# Editing a nanobody against Gar1

The target is Gar1 from a Nitrososphaeria archaeon, a protein of the H/ACA complex that converts uridine to pseudouridine in RNA.

Target sequence, possibly a single domain: MHLTRVLKTISWTIFKNTKTILFYVAPKITVSRIGILWRIVNNNLVIKCEKVPKLGEIVYDMKLKEVGIVRNVFGPVSQPFIEVKPNTNVQYSLGEVFYIVERAGR

Starting nanobody: QVQLVESGGGSVQAGGSLRLSCAASGSLPSNTKMGWFRQAPGKEREGVAALHRSLGIPYYADSVKGRFTVSLDNAKNTVYLQMNSLKPEDTALYYCAALRSRNLLSFDEDDVLYWGQGTQVTVSA

Here is the predicted structure of the unmutated complex.
């Protein structure tokens, strides 16, 4: 499942609900790629980052399933890394892409 | 421990409207959803509508899209279900639920942390 289709689904749902003349104000959601799984160390995921999330931020896989939270941010400014403690039994492959999800305006 | 207190059920003629309310007592984590399931006689319980408490991402069953609207007052930990254009097929026991959000796009009964008592909605032809 492509994230583009997932983003379309979210937007379409929000649009439809606005058209039904109801008191729901749909938020604008941003899904941002943060990087790839580089290594697994002591059952924690080490992600090589293109975009650096904050400590405690929830990390998602490409199907928008929760993976875990950011426990550590480290490495040189030119190549940051994060450590995520997974809270699921899903096995991830090296090179797999991960994301954060934010409400717009923050 | 969190308790869910529901109100707003009742009887209405087809084409009518009802509004359900559900207030949560106690603290819920921000990565949770609040919403409703329903169970009609002789059928399995199904997810109806929900909102993610921090992201506001909605879920609606196909059978209620365009007719039902879920909304949330996070300050009061209260979720609402506005049900318009009601049909006899909407007759069911409606349960408020608070769920852990394991997948942003799904609404799975297996993720329910707390259930409300259920409130009857009856729609006559």
């Amino acid at each position: 499942m492509h994230l583009t289709r997932v983003l379309k689904t979210i937007s379409w749902t929000i649009f439809k609900n606005t058209k039904t003349i109801l008191f729901y104000v749909a938020p604008k959601i941003t899904v941002s790629r943060i990087g790839i799984l580089w290594r697994i160390v002591n059952n924690n995921l080490v992600i090589k980052c293109e975009k650096v999330p904050k400590l405690g931020e929830i990390v998602y896989d490409m199907k928008l399933k929760e993976v875990g939270i950011v426990r550590n941010v480290f490495g040189p400014v030119s190549q940051p890394f994060i450590e995520v403690k997974p809270n699921t039994n899903v096995q991830y492959s090296l090179g797999e892409v991960f994301y954060i999800v934010e409400r717009a305006g923050r | 421990q969190v308790q869910l207190v529901e109100s707003g059920g009742g009887s209405v003629q087809a084409g009518g409207s009802l509004r359900l309310s559900c207030a949560a007592s106690g603290s819920l984590p921000s990565n949770t959803k609040m919403g409703w399931f329903r169970q009609a006689p002789g059928k399995e319980r199904e997810g109806v509508a929900a909102l993610h408490r921090s992201l506001g991402i909605p879920y609606y069953a196909d059978s209620v899209k365009g007719r039902f609207t879920v909304s949330l007052d996070n300050a009061k930990n209260t979720v609402y279900l506005q049900m318009n254009s009601l049909k006899p097929e909407d007759t069911a026991l409606y349960y408020c639920a608070a769920l852990r959000s394991r997948n942003l796009l799904s609404f799975d009964e297996d993720d329910v942390l707390y259930w409300g008592q259920g409130t009857q909605v009856t729609v006559s032809a």

The site on Gar1 combines a largely hydrophobic strand surface (I29, I58, Y60 and V101, with the charged E102 and R103), a loop stretch from K63 to E66, loop residue N87 and helix residue V6. Numbering runs sequentially along each chain and follows no antibody scheme. All structures and binding effects here are computed, not measured, and may be mistaken.

Each step edits the parent sequence, the best nanobody so far, and its edits carry forward only if it comes out ahead.

## CDR1 and the edge of CDR2

What does N31R do, given that the binder's N31 rests against target I58 and hydrogen-bonds to target E66?

Prediction: The variant finishes about level with the parent sequence, so N31 stays. In a shifted pose, R31 still meets I58 and forms a salt bridge with E66. The cost of desolvating and ordering a long side chain may offset the charge pairing.

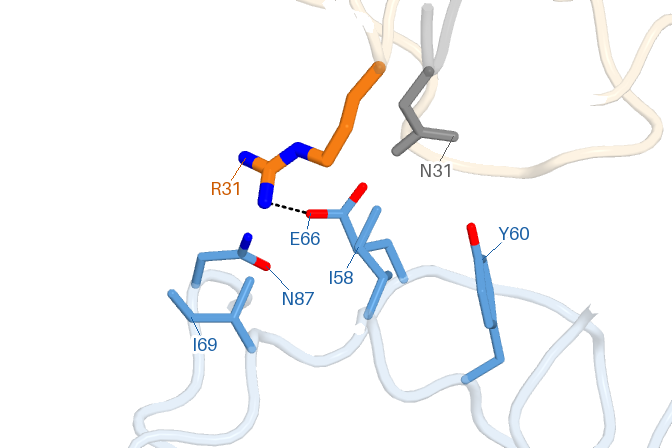
N31R near target I58, Y60 and E66, with the old side chain gray, the new one orange and target residues blue. Here and below, any dashes link polar atoms that lie close in one sampled model; the description keeps to bonds found in a majority of the models.

What about Y59N, at a CDR2 tyrosine with no lasting contact with Gar1?

Prediction: Predicted affinity increases, and Y59N enters the parent sequence. N59 makes no stable contact either, so the contacts do not explain the gain.

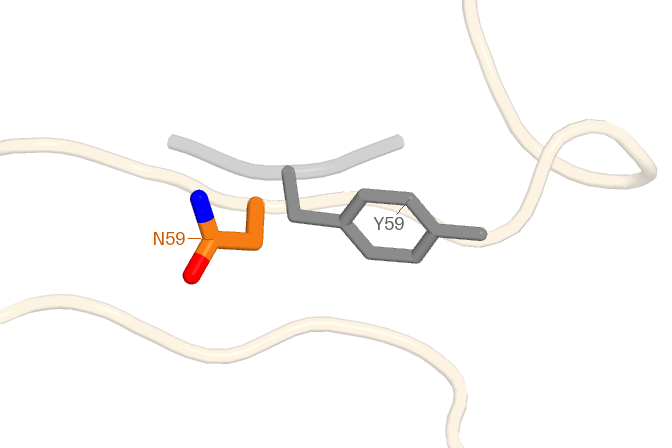
Y59N, with no target residue near enough to draw.

## CDR3 and its CDR2 neighbours

How does S101K+R102K fare, where the binder's S101 grazes target E66 and R102 shares a backbone-to-backbone hydrogen bond with it?

Prediction: It comes out far behind. The complex cannot be modelled reliably, so neither lysine can be singled out, though positive charge near a glutamate is evidently not enough.

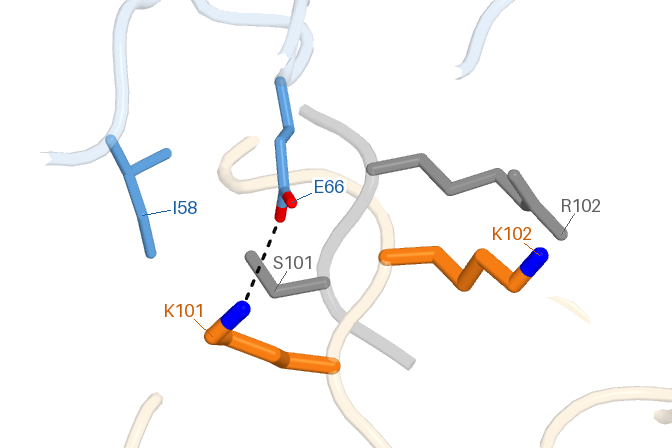
S101K+R102K beside target I58 and E66.

What follows from R102D+L104W? The binder's R102 pairs with the backbone of target E66, while L104 nestles among target Y60, L64 and V101 and bonds to the L64 backbone.

Prediction: Predicted affinity decreases sharply, and no dependable pose emerges. Aspartate might repel E66, or tryptophan might be too large for the leucine's niche.

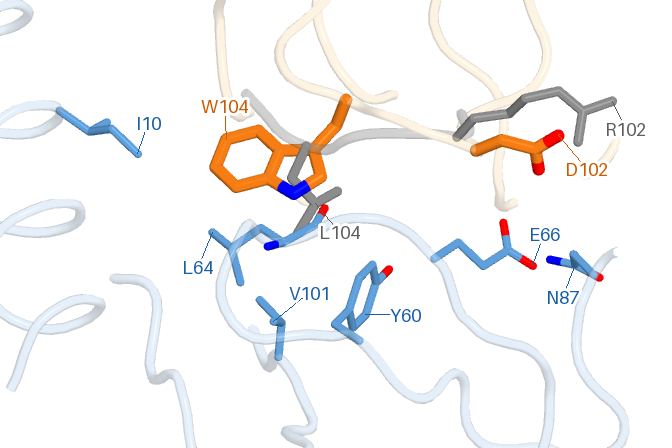
R102D+L104W laid onto the earlier design's pose, with target Y60, L64, E66 and V101.

Does S106T+D108N matter, when neither CDR3 residue consistently touches the target?

Prediction: The pair comes out ahead, and both edits are kept. The new residues also stay clear of Gar1. An indirect effect of loop shape or the removed negative charge is possible, but the contacts offer no explanation.

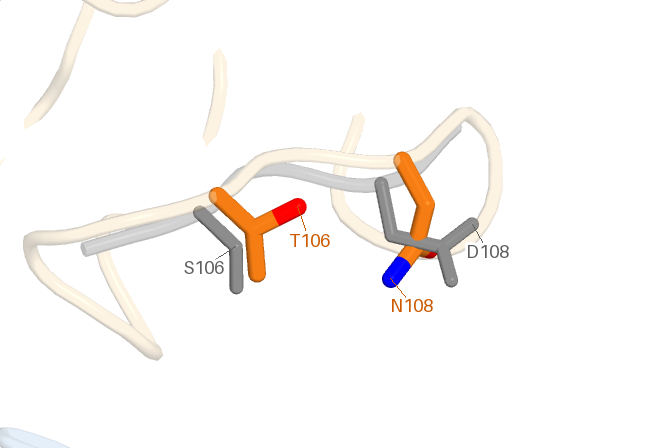
S106T+D108N, with no target residue within drawing range.

What happens with P58V+L104F? The binder's P58 initially lies against target T13 and I14 but has no regular partner by now, and L104 sits among target Y60, L64 and V101.

Prediction: This variant falls far behind, with no trustworthy placement on Gar1. The aromatic ring may fit poorly, or losing proline may loosen CDR2.

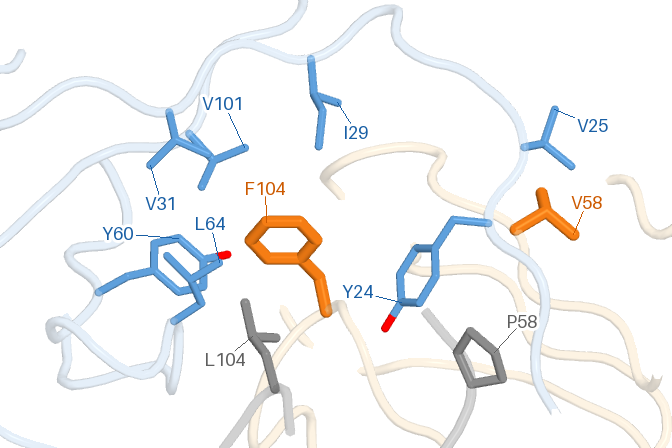
P58V+L104F with target Y24, I29, Y60, L64 and V101.

Where does R102G+N103W lead, with the binder's R102 bonded to the backbone of target E66 and N103 leaning on target K65?

Prediction: There is a large decrease in predicted affinity. G102 retains the backbone bond, and W103 lies against target K63 and K65. As the pose moves, binder S101 gains a hydrogen bond to E66, and binder L55 replaces S54 in bonding to target R103. Glycine's flexibility or tryptophan's bulk may outweigh the added contacts.

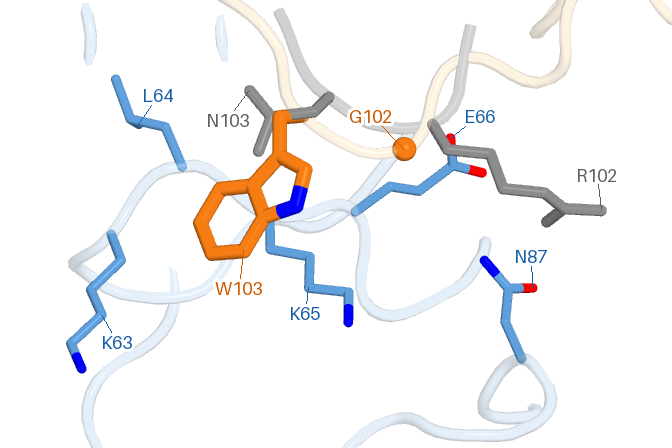
R102G+N103W alongside target K63, L64, K65 and E66.

## CDR2 and the target's strands

What is the effect of L51V, at a binder leucine that meets target Y24 in the starting design but now lacks a stable contact?

Prediction: Predicted affinity is essentially unchanged, and L51 stays. The pose shifts and valine also finds no partner, suggesting that this position contributes little directly.

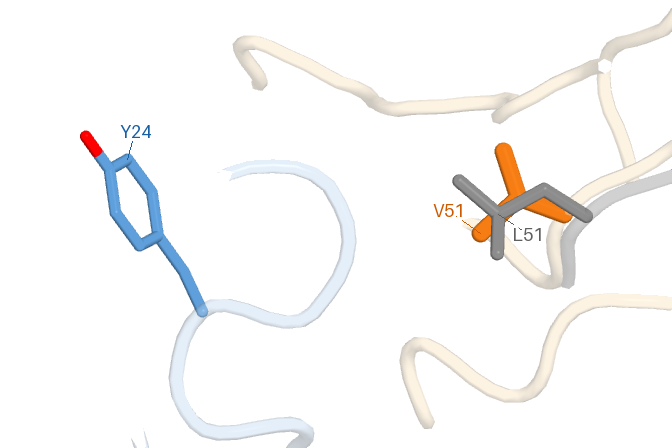
L51V near target Y24.

How about G56Y+N103S, where the binder's G56 just brushes target P27 and R103, and its N103 rests on target K65?

Prediction: The step comes out ahead and becomes the parent sequence. Y56 lies against target R103 and the binder's S103 still meets K65, while the pose adjusts and binder S54 loses its backbone hydrogen bond to R103. An aromatic ring against arginine is often favorable and could explain the gain, although the serine may also contribute.

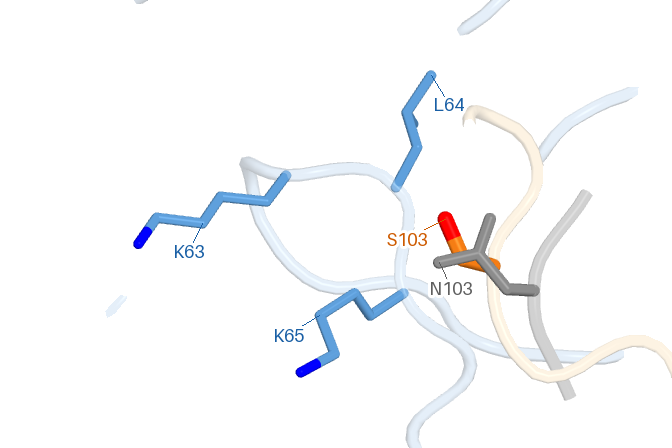
The N103S edit with target K63, L64 and K65.

What does L55G do to a binder whose L55 sits against target I29, V101 and E102?

Prediction: Predicted affinity decreases steeply. G55 only skims target P27, and in the altered pose binder N31 leaves target I58 while S101 gains a hydrogen bond to target E66. The leucine probably anchors CDR2 by covering hydrophobic surface that glycine cannot reach.

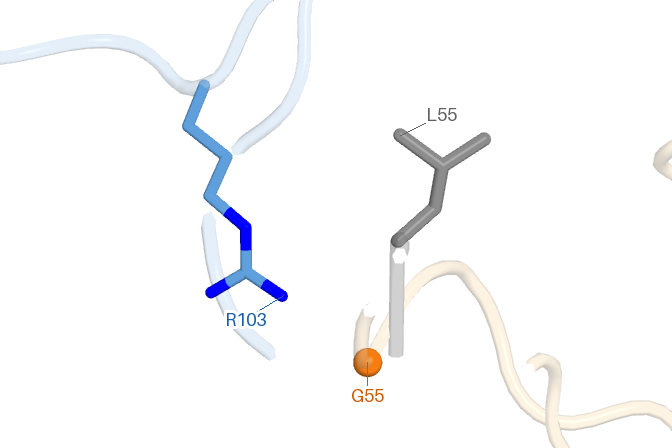
L55G near target R103, with the old binder laid onto the new pose.

## Around the target's K63 to E66 loop

How does L104W+L105Y compare? The binder's L104 contacts target Y60, L64 and V101, with a backbone bond to L64, and L105 contacts target V6 and L64.

Prediction: It lands far behind the parent sequence. W104 spreads onto target V31, M62 and Y99 as well, and bonds to the backbone of D61 instead of L64, while Y105 hardly reaches Y99. The pose changes, binder L55 trades target I29 for Y60, and binder R102 loses its bond to E66. The larger rings seem to pull CDR3 out of register with the target loop.

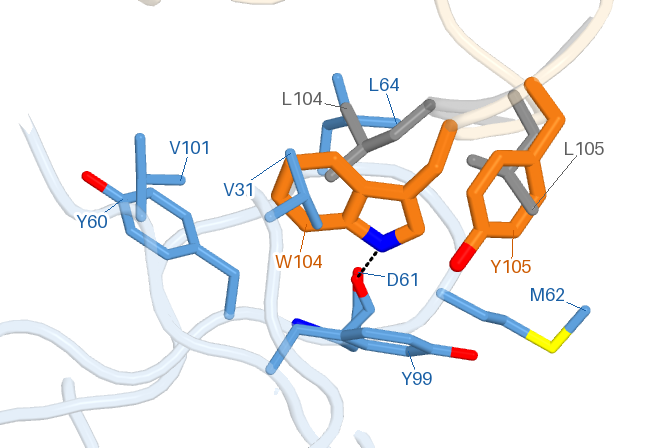
L104W+L105Y with target V31, Y60, D61, M62 and Y99, the old binder laid onto the new pose.

And P58W+L104F, which replaces a binder proline without a stable contact and the leucine set among target Y60, L64 and V101?

Prediction: Predicted affinity decreases greatly, and the binding geometry is uncertain. Every aromatic tried at 104 accompanies a large loss, which suggests a preference for leucine, though none is tested alone.

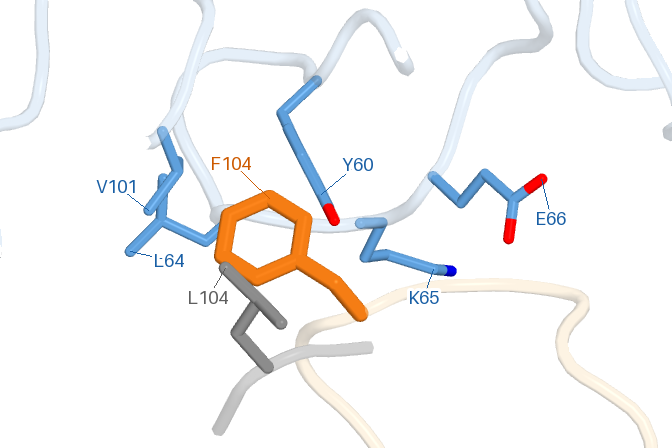
L104F with target Y60, L64 and V101, the variant laid onto the earlier design's pose.

What comes of S101D+S103T, with the binder's S101 lightly touching target E66 and S103 resting against target K65?

Prediction: The pair trails by a wide margin and yields no reliable complex. Repulsion between aspartate and E66 is conceivable, but the variant with lysine at 101 also falls far behind, so a disturbed loop shape may be the better explanation.

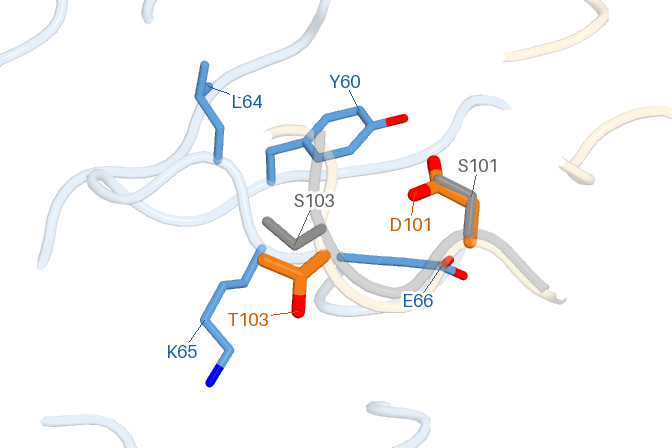
S101D+S103T laid onto the earlier design's pose, beside target L64, K65 and E66.

## The flanks of the binding loops

What does R100I change? The binder's R100, salt-bridged to target E66 at the start, now only grazes target N87.

Prediction: The edit comes out behind. The pose moves and I100 finds no lasting partner. A polar side chain may suit this rim position better than a hydrophobic one.

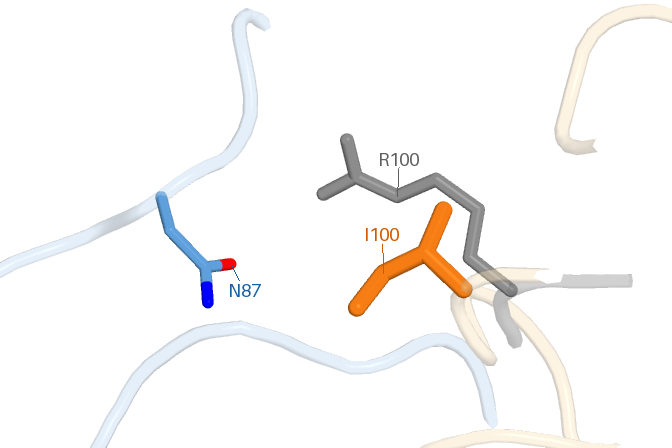
R100I near target N87.

How does I57M+P58V turn out, where the binder's I57 lies against target I29 and P58 has no consistent contact?

Prediction: Predicted affinity decreases substantially. The pose shifts, yet M57 still meets I29 and V58 stays free, so the contacts leave the loss unexplained. All variants lacking P58 fall far behind, hinting that proline shapes CDR2, but each carries a second edit.

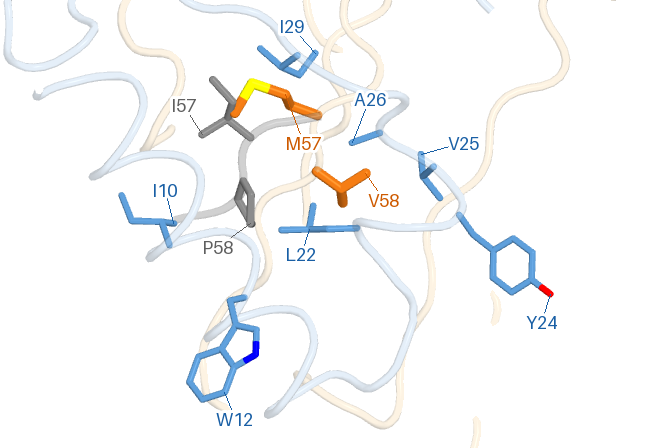
I57M+P58V with target W12, Y24 and I29.

What about L99G, at a CDR3 leucine that makes no sustained contact with Gar1?

Prediction: The variant ends up far behind and cannot be placed with confidence. L99 probably supports CDR3 from within the nanobody, a role that small, flexible glycine would fill poorly.

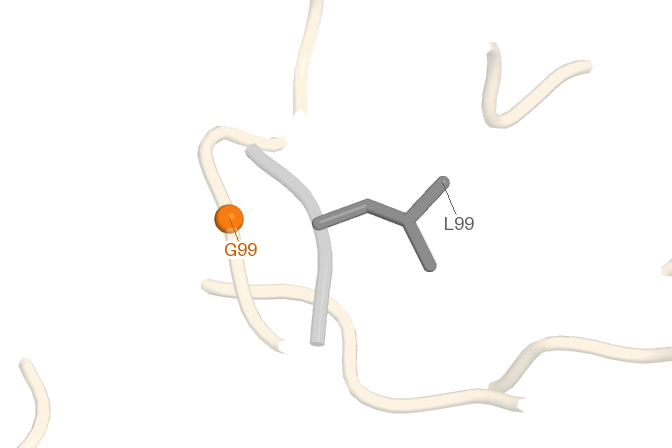
L99G, with no target residue close enough to show.

What results from S103R+L105G, given that the binder's S103 touches target K65 and L105 covers target V6 and L64?

Prediction: A large decrease in predicted affinity follows, with the pose left unresolved. Arginine may be repelled by the target's lysines, and glycine removes a hydrophobic side chain, but the two effects cannot be separated.

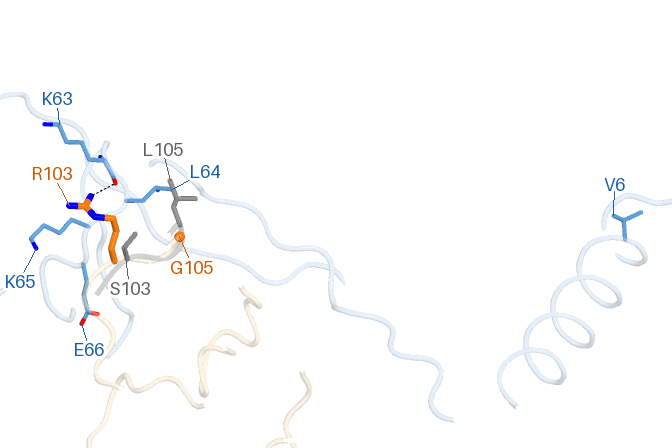
S103R+L105G with target V6, K63, L64 and K65.

## The whole interface

The best design carries G56Y+Y59N+N103S+S106T+D108N. It comes out far ahead of the starting nanobody in the prediction, and its interface is modelled with confidence.

Final sequence: QVQLVESGGGSVQAGGSLRLSCAASGSLPSNTKMGWFRQAPGKEREGVAALHRSLYIPNYADSVKGRFTVSLDNAKNTVYLQMNSLKPEDTALYYCAALRSRSLLTFNEDDVLYWGQGTQVTVSA

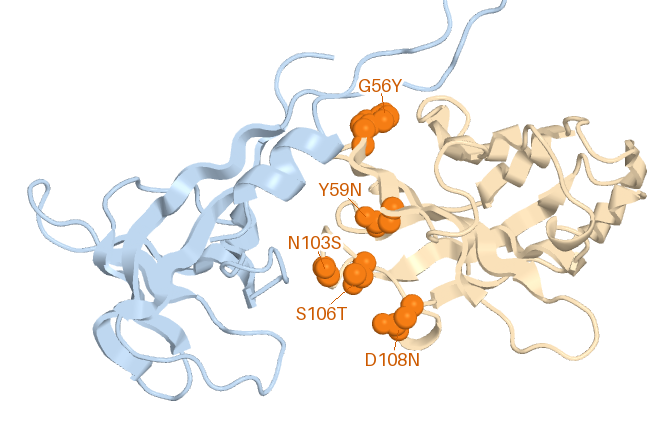
The final complex, with Gar1 pale blue, the nanobody pale orange and side chains that differ from the start as orange spheres.

The predictions favor a CDR3 that pairs backbone to backbone with the target loop, binder R102 with target E66 and binder L104 with target L64. Leucine appears to suit position 104, among target Y60, L64 and V101, and position 105, against target V6 and L64. A small polar serine at 103 suffices beside target K65.

In CDR2, they favor aliphatic side chains at 55 and 57 over target I29, with L55 also reaching V101 and E102, and they accommodate tyrosine at 56 against target R103. At binder position 31, asparagine and arginine serve about equally beside target I58 and E66.

They argue against glycine at binder 55 or 99 and isoleucine at 100. With less certainty, because the edits come in pairs, they also disfavor aromatics at 104, bulky residues at 103, charge at 101, and replacing P58, R102 or L105. Extra contacts alone do not raise predicted affinity here, and residues that make no steady contact with Gar1 can move it in either direction.